# Side-chain choices at the interface between a minibinder and a cytosolic protein

The starting design was a 63-residue minibinder that laid two helices against a cytosolic protein, shown here as what may be a single domain.

Target: MSLFKNIFGHSETDKMVSKVNWKPLSDLGQLNEIKDLSHEKTVVIFKHSTRCSVSRMVLKQFENEYKLENKLALYFLDLLEHRDISNEIANSFGIVHQSPQLIVIQNGVAVYNASHESIDANDLGRFF

Starting design: QNFPPKEERDAFVDLVLVEFFRLRSILKDDPNGKDAAEIRAGIAILRGMIKAMRDTEAYLARQ

Folding the sequences together gives this model.
């Protein structure tokens, strides 16, 4: 039995929209922690702008399609609140800033990035 | 009035992206289907529209 809002919640069984378990990226010191963690577990950074319609739609679609649960460590960066962190990501990983942008980090380096409508949760299975 | 209001531009972006995601999903499920070439062409057109909308937003941000 599913909990929820209309009766029947969706069932089941039930195709429910899964929410990603985002860790907020809100402090510069976390980038060192991310680099260290990336030697043990693949890290993904999703850079999002709340003012951008493309960013909102791409984030929604990513959340709907992401099925890897906790196999990857997922960080969420609010670009409007944390421009300093976004600048440091570009400098430290050698990636041109885009919004929205998804960055995959393994062993302290960025091994993949995608931006705008090219972001696709179904492409992440090869990184764990 | 050179450009529609932001709310109308955002609604159009939403529609384009909904269709883009739909076509992308169909193509991934059946990449060699009989309609795959037409679907790829539709995707390319929609990506062009998405780029034009991004360029419009960048232009407006500089005004």
């Amino acid at each position: 039995m599913s909990l929820f809002k209309n009766i029947f919640g969706h069932s089941e069984t039930d195709k429910m929209v899964s929410k990603v378990n985002w860790k907020p990226l809100s402090d510069l010191g976390q980038l060192n922690e991310i680099k260290d963690l990336s030697h043990e577990k693949t890290v993904v950074i999703f850079k999002h702008s709340t003012r951008c319609s493309v960013s909102r739609m791409v984030l929604k679609q990513f959340e709907n399609e992401y099925k890897l649960e906790n196999k990857l460590a997922l960080y969420f960066l609010d670009l409007l609140e944390h421009r300093d962190i976004s600048n440091e990501i570009a400098n430290s990983f050698g990636i041109v800033h885009q919004s929205p942008q998804l960055i995959v980090i393994q062993n302290g380096v960025a091994v993949y990035n995608a931006s705008h409508e090219s972001i696709d949760a179904n492409d992440l299975g090869r990184f764990f | 009035q050179n450009f529609p209001p932001k709310e109308e531009r955002d609604a159009f972006v939403d529609l384009v992206l909904v269709e883009f995601f739909r076509l992308r999903s169909i193509l991934k499920d059946d990449p060699n289907g009989k309609d795959a070439a037409e679907i790829r062409a539709g995707i390319a057109i929609l990506r062009g529209m998405i780029k034009a909308m991004r360029d419009t937003e960048a232009y407006l941000a500089r005004q």

Binder helix 1 ran along target S53, V54, M57, V58 and Q61, then reached an acidic patch around target E65 and D120. Helix 2 met the target loop at H116, E117 and S118. All structures and outcomes described here were computed, not measured, with each prediction judged at the binding interface.

## 1. R24S

The first candidate put serine in place of R24 on binder helix 1. That arginine formed salt bridges with target E65 and D120 and hydrogen-bonded to the backbone of target E117 and I119. After R24S, the predicted interface was plausibly far less stable.

The binder could no longer be placed reliably. Serine is short and uncharged, so it probably could not tie the acidic patch and the loop backbone together. R24 stayed.

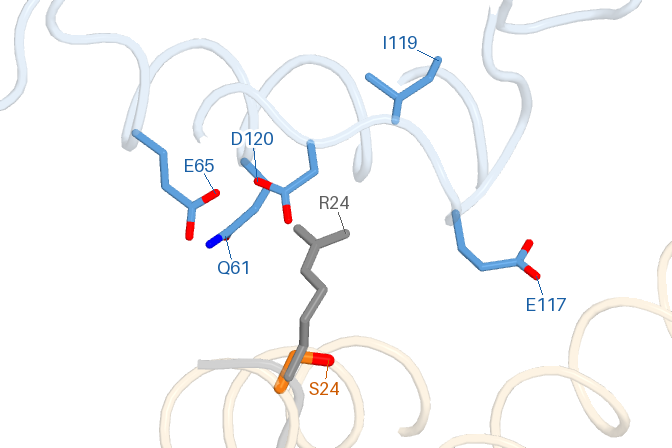
R24S laid onto the earlier design's pose, with the old side chain in gray, the new one in orange, and target Q61, E65, E117, I119 and D120 in blue. Here and below, any dashes link polar atoms that lie close in one sampled model; the text counts only contacts that most of the models share.

## 2. R47N

On binder helix 2, R47 lay against target E117, paired with its charge and hydrogen-bonded to target S118. R47N was evaluated for its predicted effect on binding, and the call was strongly unfavorable.

N47 only grazed E117. Asparagine can form hydrogen bonds, but it likely lacked the reach and positive charge suited to this loop. The mutation was dropped.

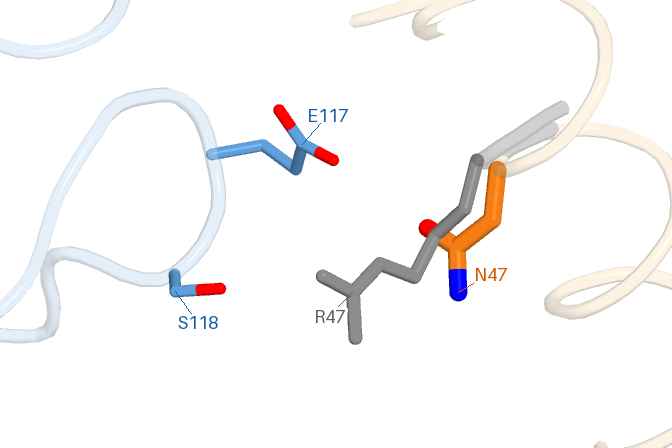
R47N beside target E117 and S118.

## 3. F21Q

Binder F21 rested on M57, V58 and Q61 of a target helix. For F21Q, binding was expected to fall sharply.

No dependable bound arrangement emerged. A reasonable inference is that a flexible, polar amide was a poor substitute for a ring covering methionine and valine. The starting design remained the best so far.

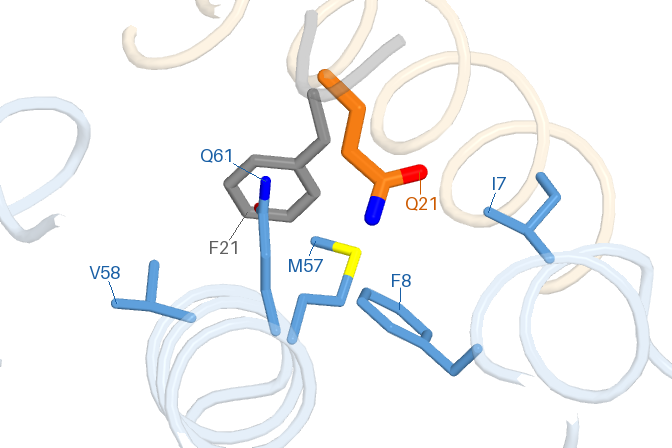
F21Q with target I7, F8, M57, V58 and Q61.

## 4. R54A

Binder R54, on helix 2, leaned on target H116 and formed a salt bridge with target E117. With R54A, the modelled interface was plausibly less stable.

Alanine made no lasting contact with the target. Its methyl group apparently offered nothing in exchange for the lost packing and charge pairing, and it was not kept.

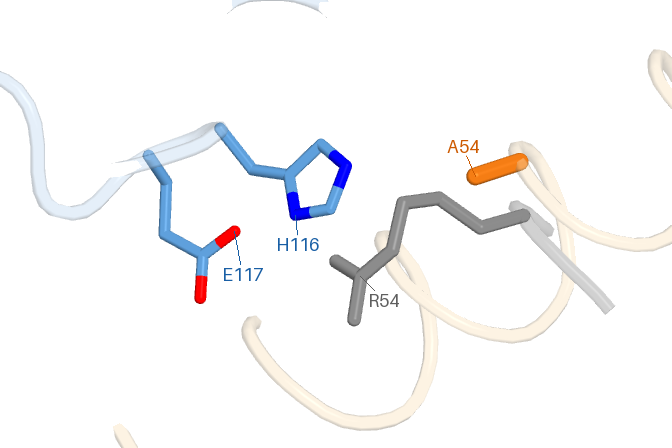
R54A near target H116 and E117.

## 5. V13Q

V13, on binder helix 1, sat against target S53 and V54. The call on V13Q was neutral for predicted binding.

Q13 just brushed target V54. Since that thinner contact cost little, the valine was probably a minor contributor. With no gain to carry forward, V13 stayed.

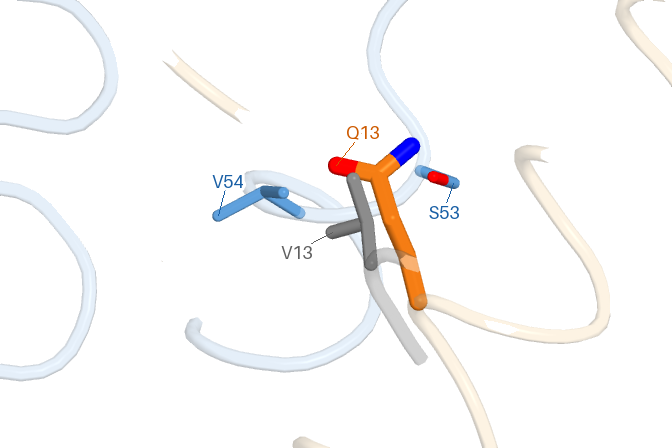
V13Q next to target S53 and V54.

## 6. F21I

This candidate placed isoleucine where the binder's F21 ring met target M57, V58 and Q61. For F21I, the model expected a steep fall in binding.

The binder's placement became uncertain, as it had with glutamine. Taken together, the two mutations suggest that hydrophobicity alone was insufficient and that the ring's size or flat shape mattered. F21 was retained.

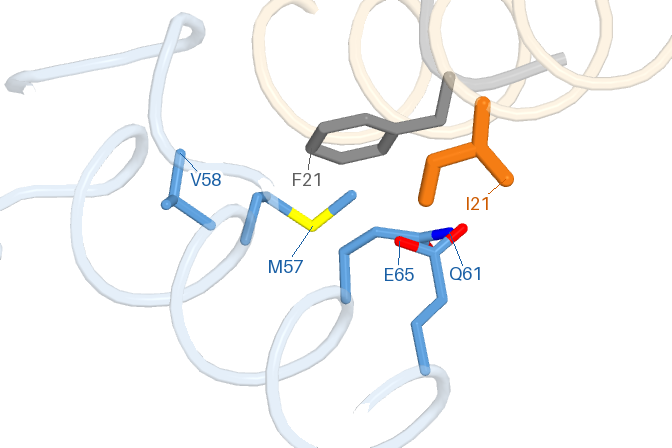
F21I laid onto the earlier design's pose, with target M57, V58, Q61 and E65.

## 7. F20I

The neighboring binder residue, F20, lay against target E117. After F20I, the computed interface was plausibly much less stable.

The prediction gave no trustworthy pose from which to read contacts. A ring can cover the carbon stem of a glutamate, and the shorter, branched isoleucine may have failed to do so, though that contact alone hardly explains so large an effect. F20 stayed.

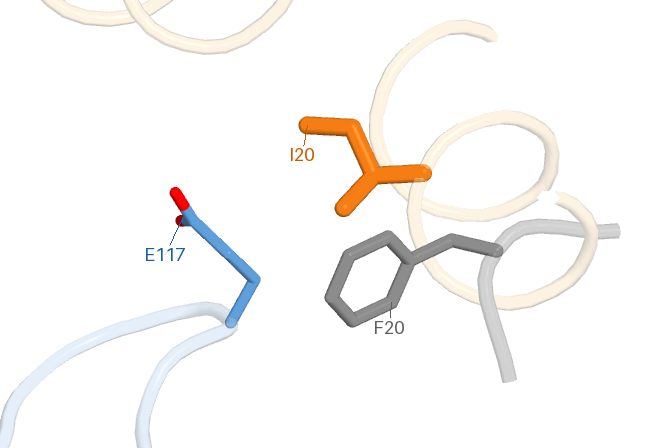
F20I alongside target E117.

## 8. D10T

Early in binder helix 1, D10 touched target S53 and made a backbone hydrogen bond with it. D10T was assessed for its effect on modelled binding, and the verdict was neutral.

T10 made only glancing contact with target S53 and R56, and binder D14 lost its hydrogen bond to S53. This end of the interface seemed to tolerate looser polar contacts. The mutation was not adopted.

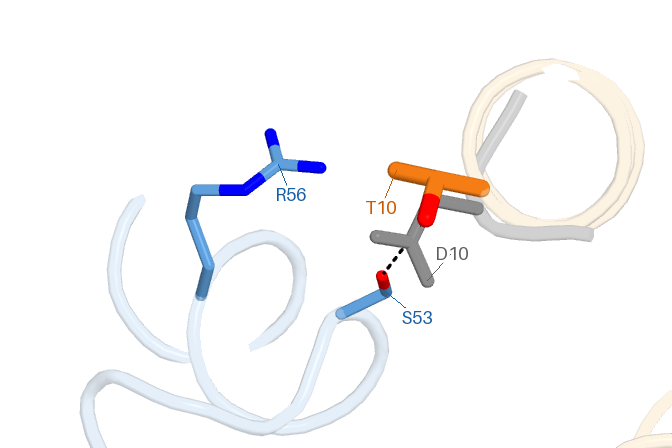
D10T with target S53 and R56.

## 9. K28R

K28, on binder helix 1, formed salt bridges with target D120 and D123. For K28R, binding was predicted to rise.

R28 bridged target E65 and D120 and rested against target N122, although binder V13 lost its contacts with target S53 and V54. Arginine keeps the positive charge but spreads it over a broad, flat group, which probably fitted the acidic patch better. The K28R candidate became the best design so far.

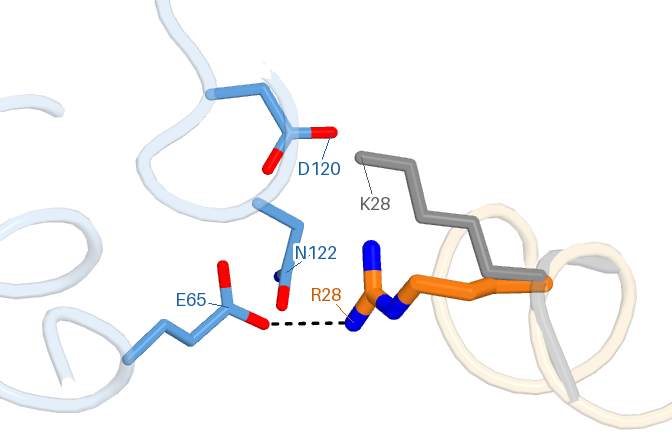
K28R, with the old binder laid onto the new pose, near target E65, D120 and N122.

## 10. R54Y

With R28 in place, tyrosine replaced binder R54, the partner of target H116 and E117. The predicted interface after R54Y was plausibly less stable than that of the best design so far.

Y54 still lay against H116, but the salt bridge to E117 was gone. As with alanine, the likely problem was giving up a charge pair without gaining a new partner. Tyrosine was set aside.

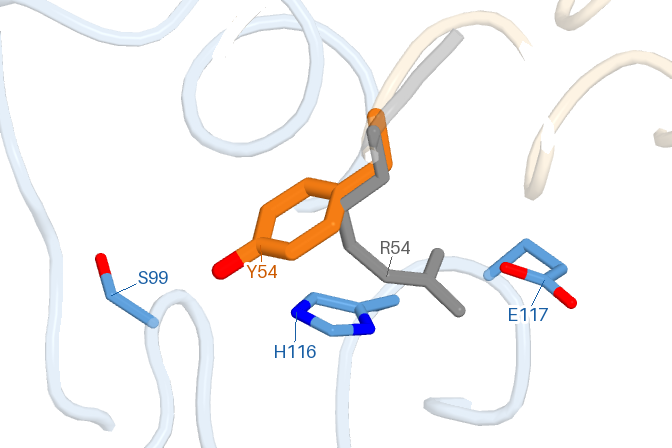
R54Y among target S99, H116 and E117.

## 11. R28G

Binder R28 paired with target E65 and D120 and touched target N122. R28G was evaluated for predicted binding, and the call was highly unfavorable.

Glycine had no consistent contact with the target. Binder D10 also lost its packing against target S53, as did binder F21 against target M57. Removing the charged anchor may have loosened the seating of the whole helix, perhaps aided by glycine's flexibility. R28 stayed.

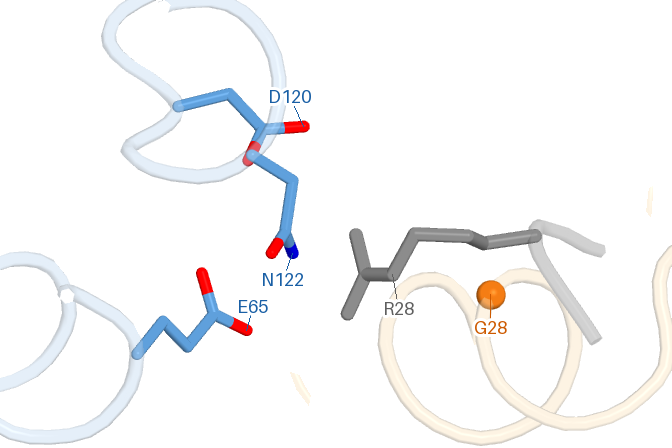
R28G with target E65, D120 and N122.

## 12. R28S

Serine was next at binder position 28, where arginine engaged target E65, D120 and N122. For R28S, the model expected binding to fall a long way.

S28 scarcely reached N122. Binder F21 again lost contact with target M57, and binder R47 lost its hydrogen bond to target S118. Because serine fared much like glycine, missing charge and reach are a likelier shared cause than backbone flexibility. Arginine was kept.

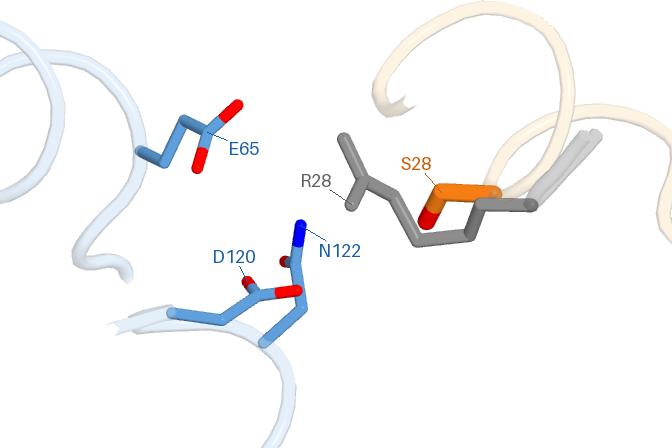
R28S facing target E65, D120 and N122.

## 13. R54L

This candidate put leucine in place of binder R54, which contacted target H116 and paired with target E117. After R54L, the modelled interface was plausibly more stable.

L54 gave up the salt bridge but nestled against both H116 and V54 of the target. Binder V13 regained its contacts with target S53 and V54, and binder D10 gained a hydrogen bond to S53. Neither alanine nor tyrosine had packed against the target valine, so that nonpolar fit probably more than repaid the lost charge. K28R/R54L became the best design so far.

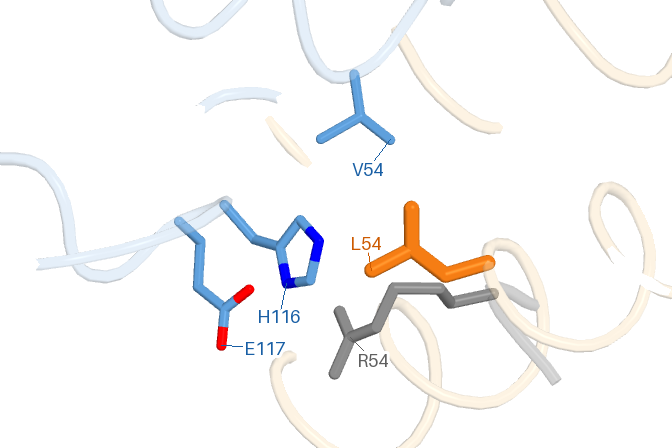
R54L beside target V54, H116 and E117.

## 14. M53H

M53, on binder helix 2, had no persistent contact with the target. The call on M53H was favorable for predicted binding.

H53 only skimmed target V54. Around target S53, binder D14 gained a hydrogen bond, while binder D10 lost one and binder V13 lost its contact. These small shifts do not clearly explain the improvement. The mutation was carried forward, making K28R/M53H/R54L the best design so far.

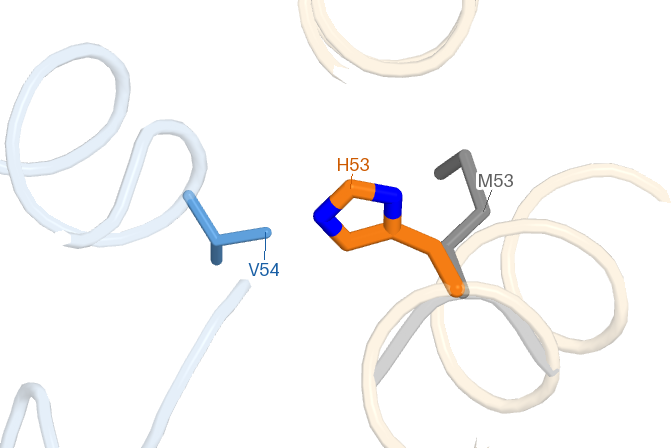
Binder mutation M53H near target V54.

## 15. D14N

Binder D14 hydrogen-bonded to target S53 and sat against target M57. For D14N, binding was expected to hold.

N14 preserved both interactions, although a salt bridge between binder D10 and target R56 was lost. Asparagine resembles aspartate in size and can also hydrogen-bond to serine, so the negative charge at position 14 appeared dispensable. D14 remained.

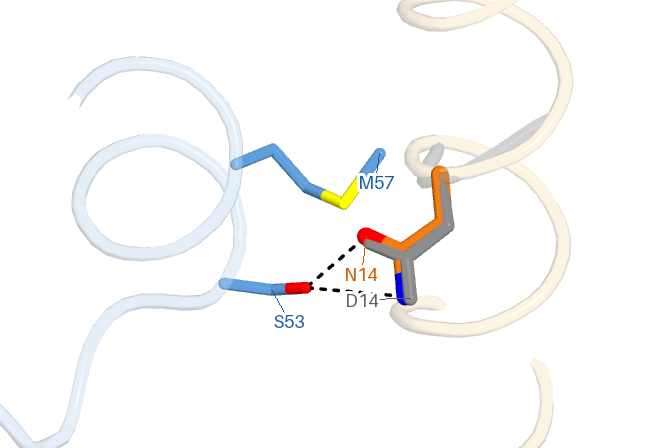
D14N with target S53 and M57.

## 16. F20Y

F20Y added a hydroxyl to the binder ring lying against target E117. The computed interface was plausibly as stable as before.

Y20 kept the packing and added a hydrogen bond to the E117 backbone. That bond may only have offset the cost of taking the hydroxyl out of water. Alongside F20I, this pointed to the aromatic ring as the useful feature. F20 was left in place.

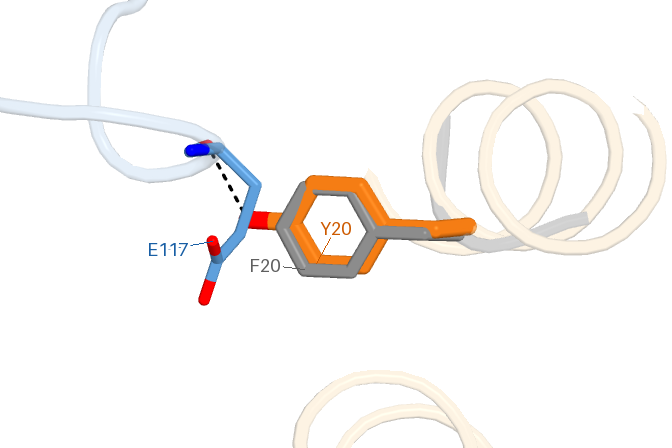
F20Y against target E117.

## The best design and what this target wants

The best design overall was K28R/M53H/R54L, which ranked far above the start and had a confidently predicted interface.

Final design: QNFPPKEERDAFVDLVLVEFFRLRSILRDDPNGKDAAEIRAGIAILRGMIKAHLDTEAYLARQ

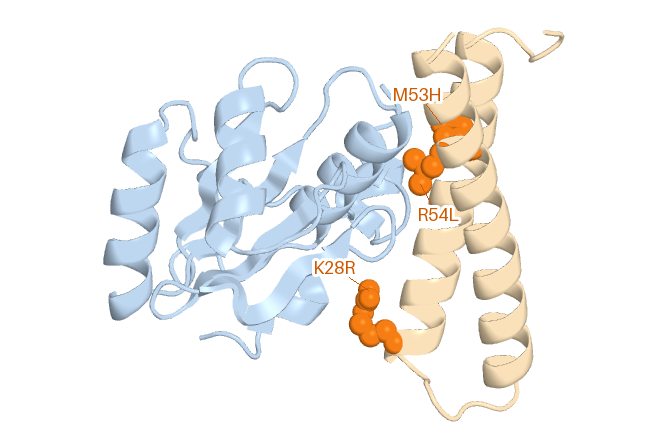
The whole final complex, with the target in pale blue, the binder in pale orange and the side chains that differ from the start as orange spheres.

The predictions favored long, positively charged side chains opposite the target's acidic residues. Binder R24 and R28 both paired with target E65 and D120, while binder R47 held target E117 and S118. Short, neutral replacements were very costly at each of these positions, and arginine outranked lysine at 28.

They also favored aromatic rings in binder helix 1: phenylalanine at 21 over target M57, V58 and Q61, and phenylalanine or tyrosine at 20 against target E117. At binder position 54, leucine touching target V54 and H116 did best. Histidine was preferred to methionine at binder position 53, for reasons that remained unclear.

Binder positions 10, 13 and 14 each tolerated the one mutation tried. Binder L17 sat on target V54 and M57, binder I50 touched target E117, and binder K6 hydrogen-bonded to the backbone of target R51 in the final design, but none of these was varied.

By these predictions, the things to avoid are trimming the arginines at binder positions 24, 28 and 47, removing the rings at 20 and 21 even in favor of hydrophobic isoleucine, and surrendering the salt bridge at 54 without new packing in return.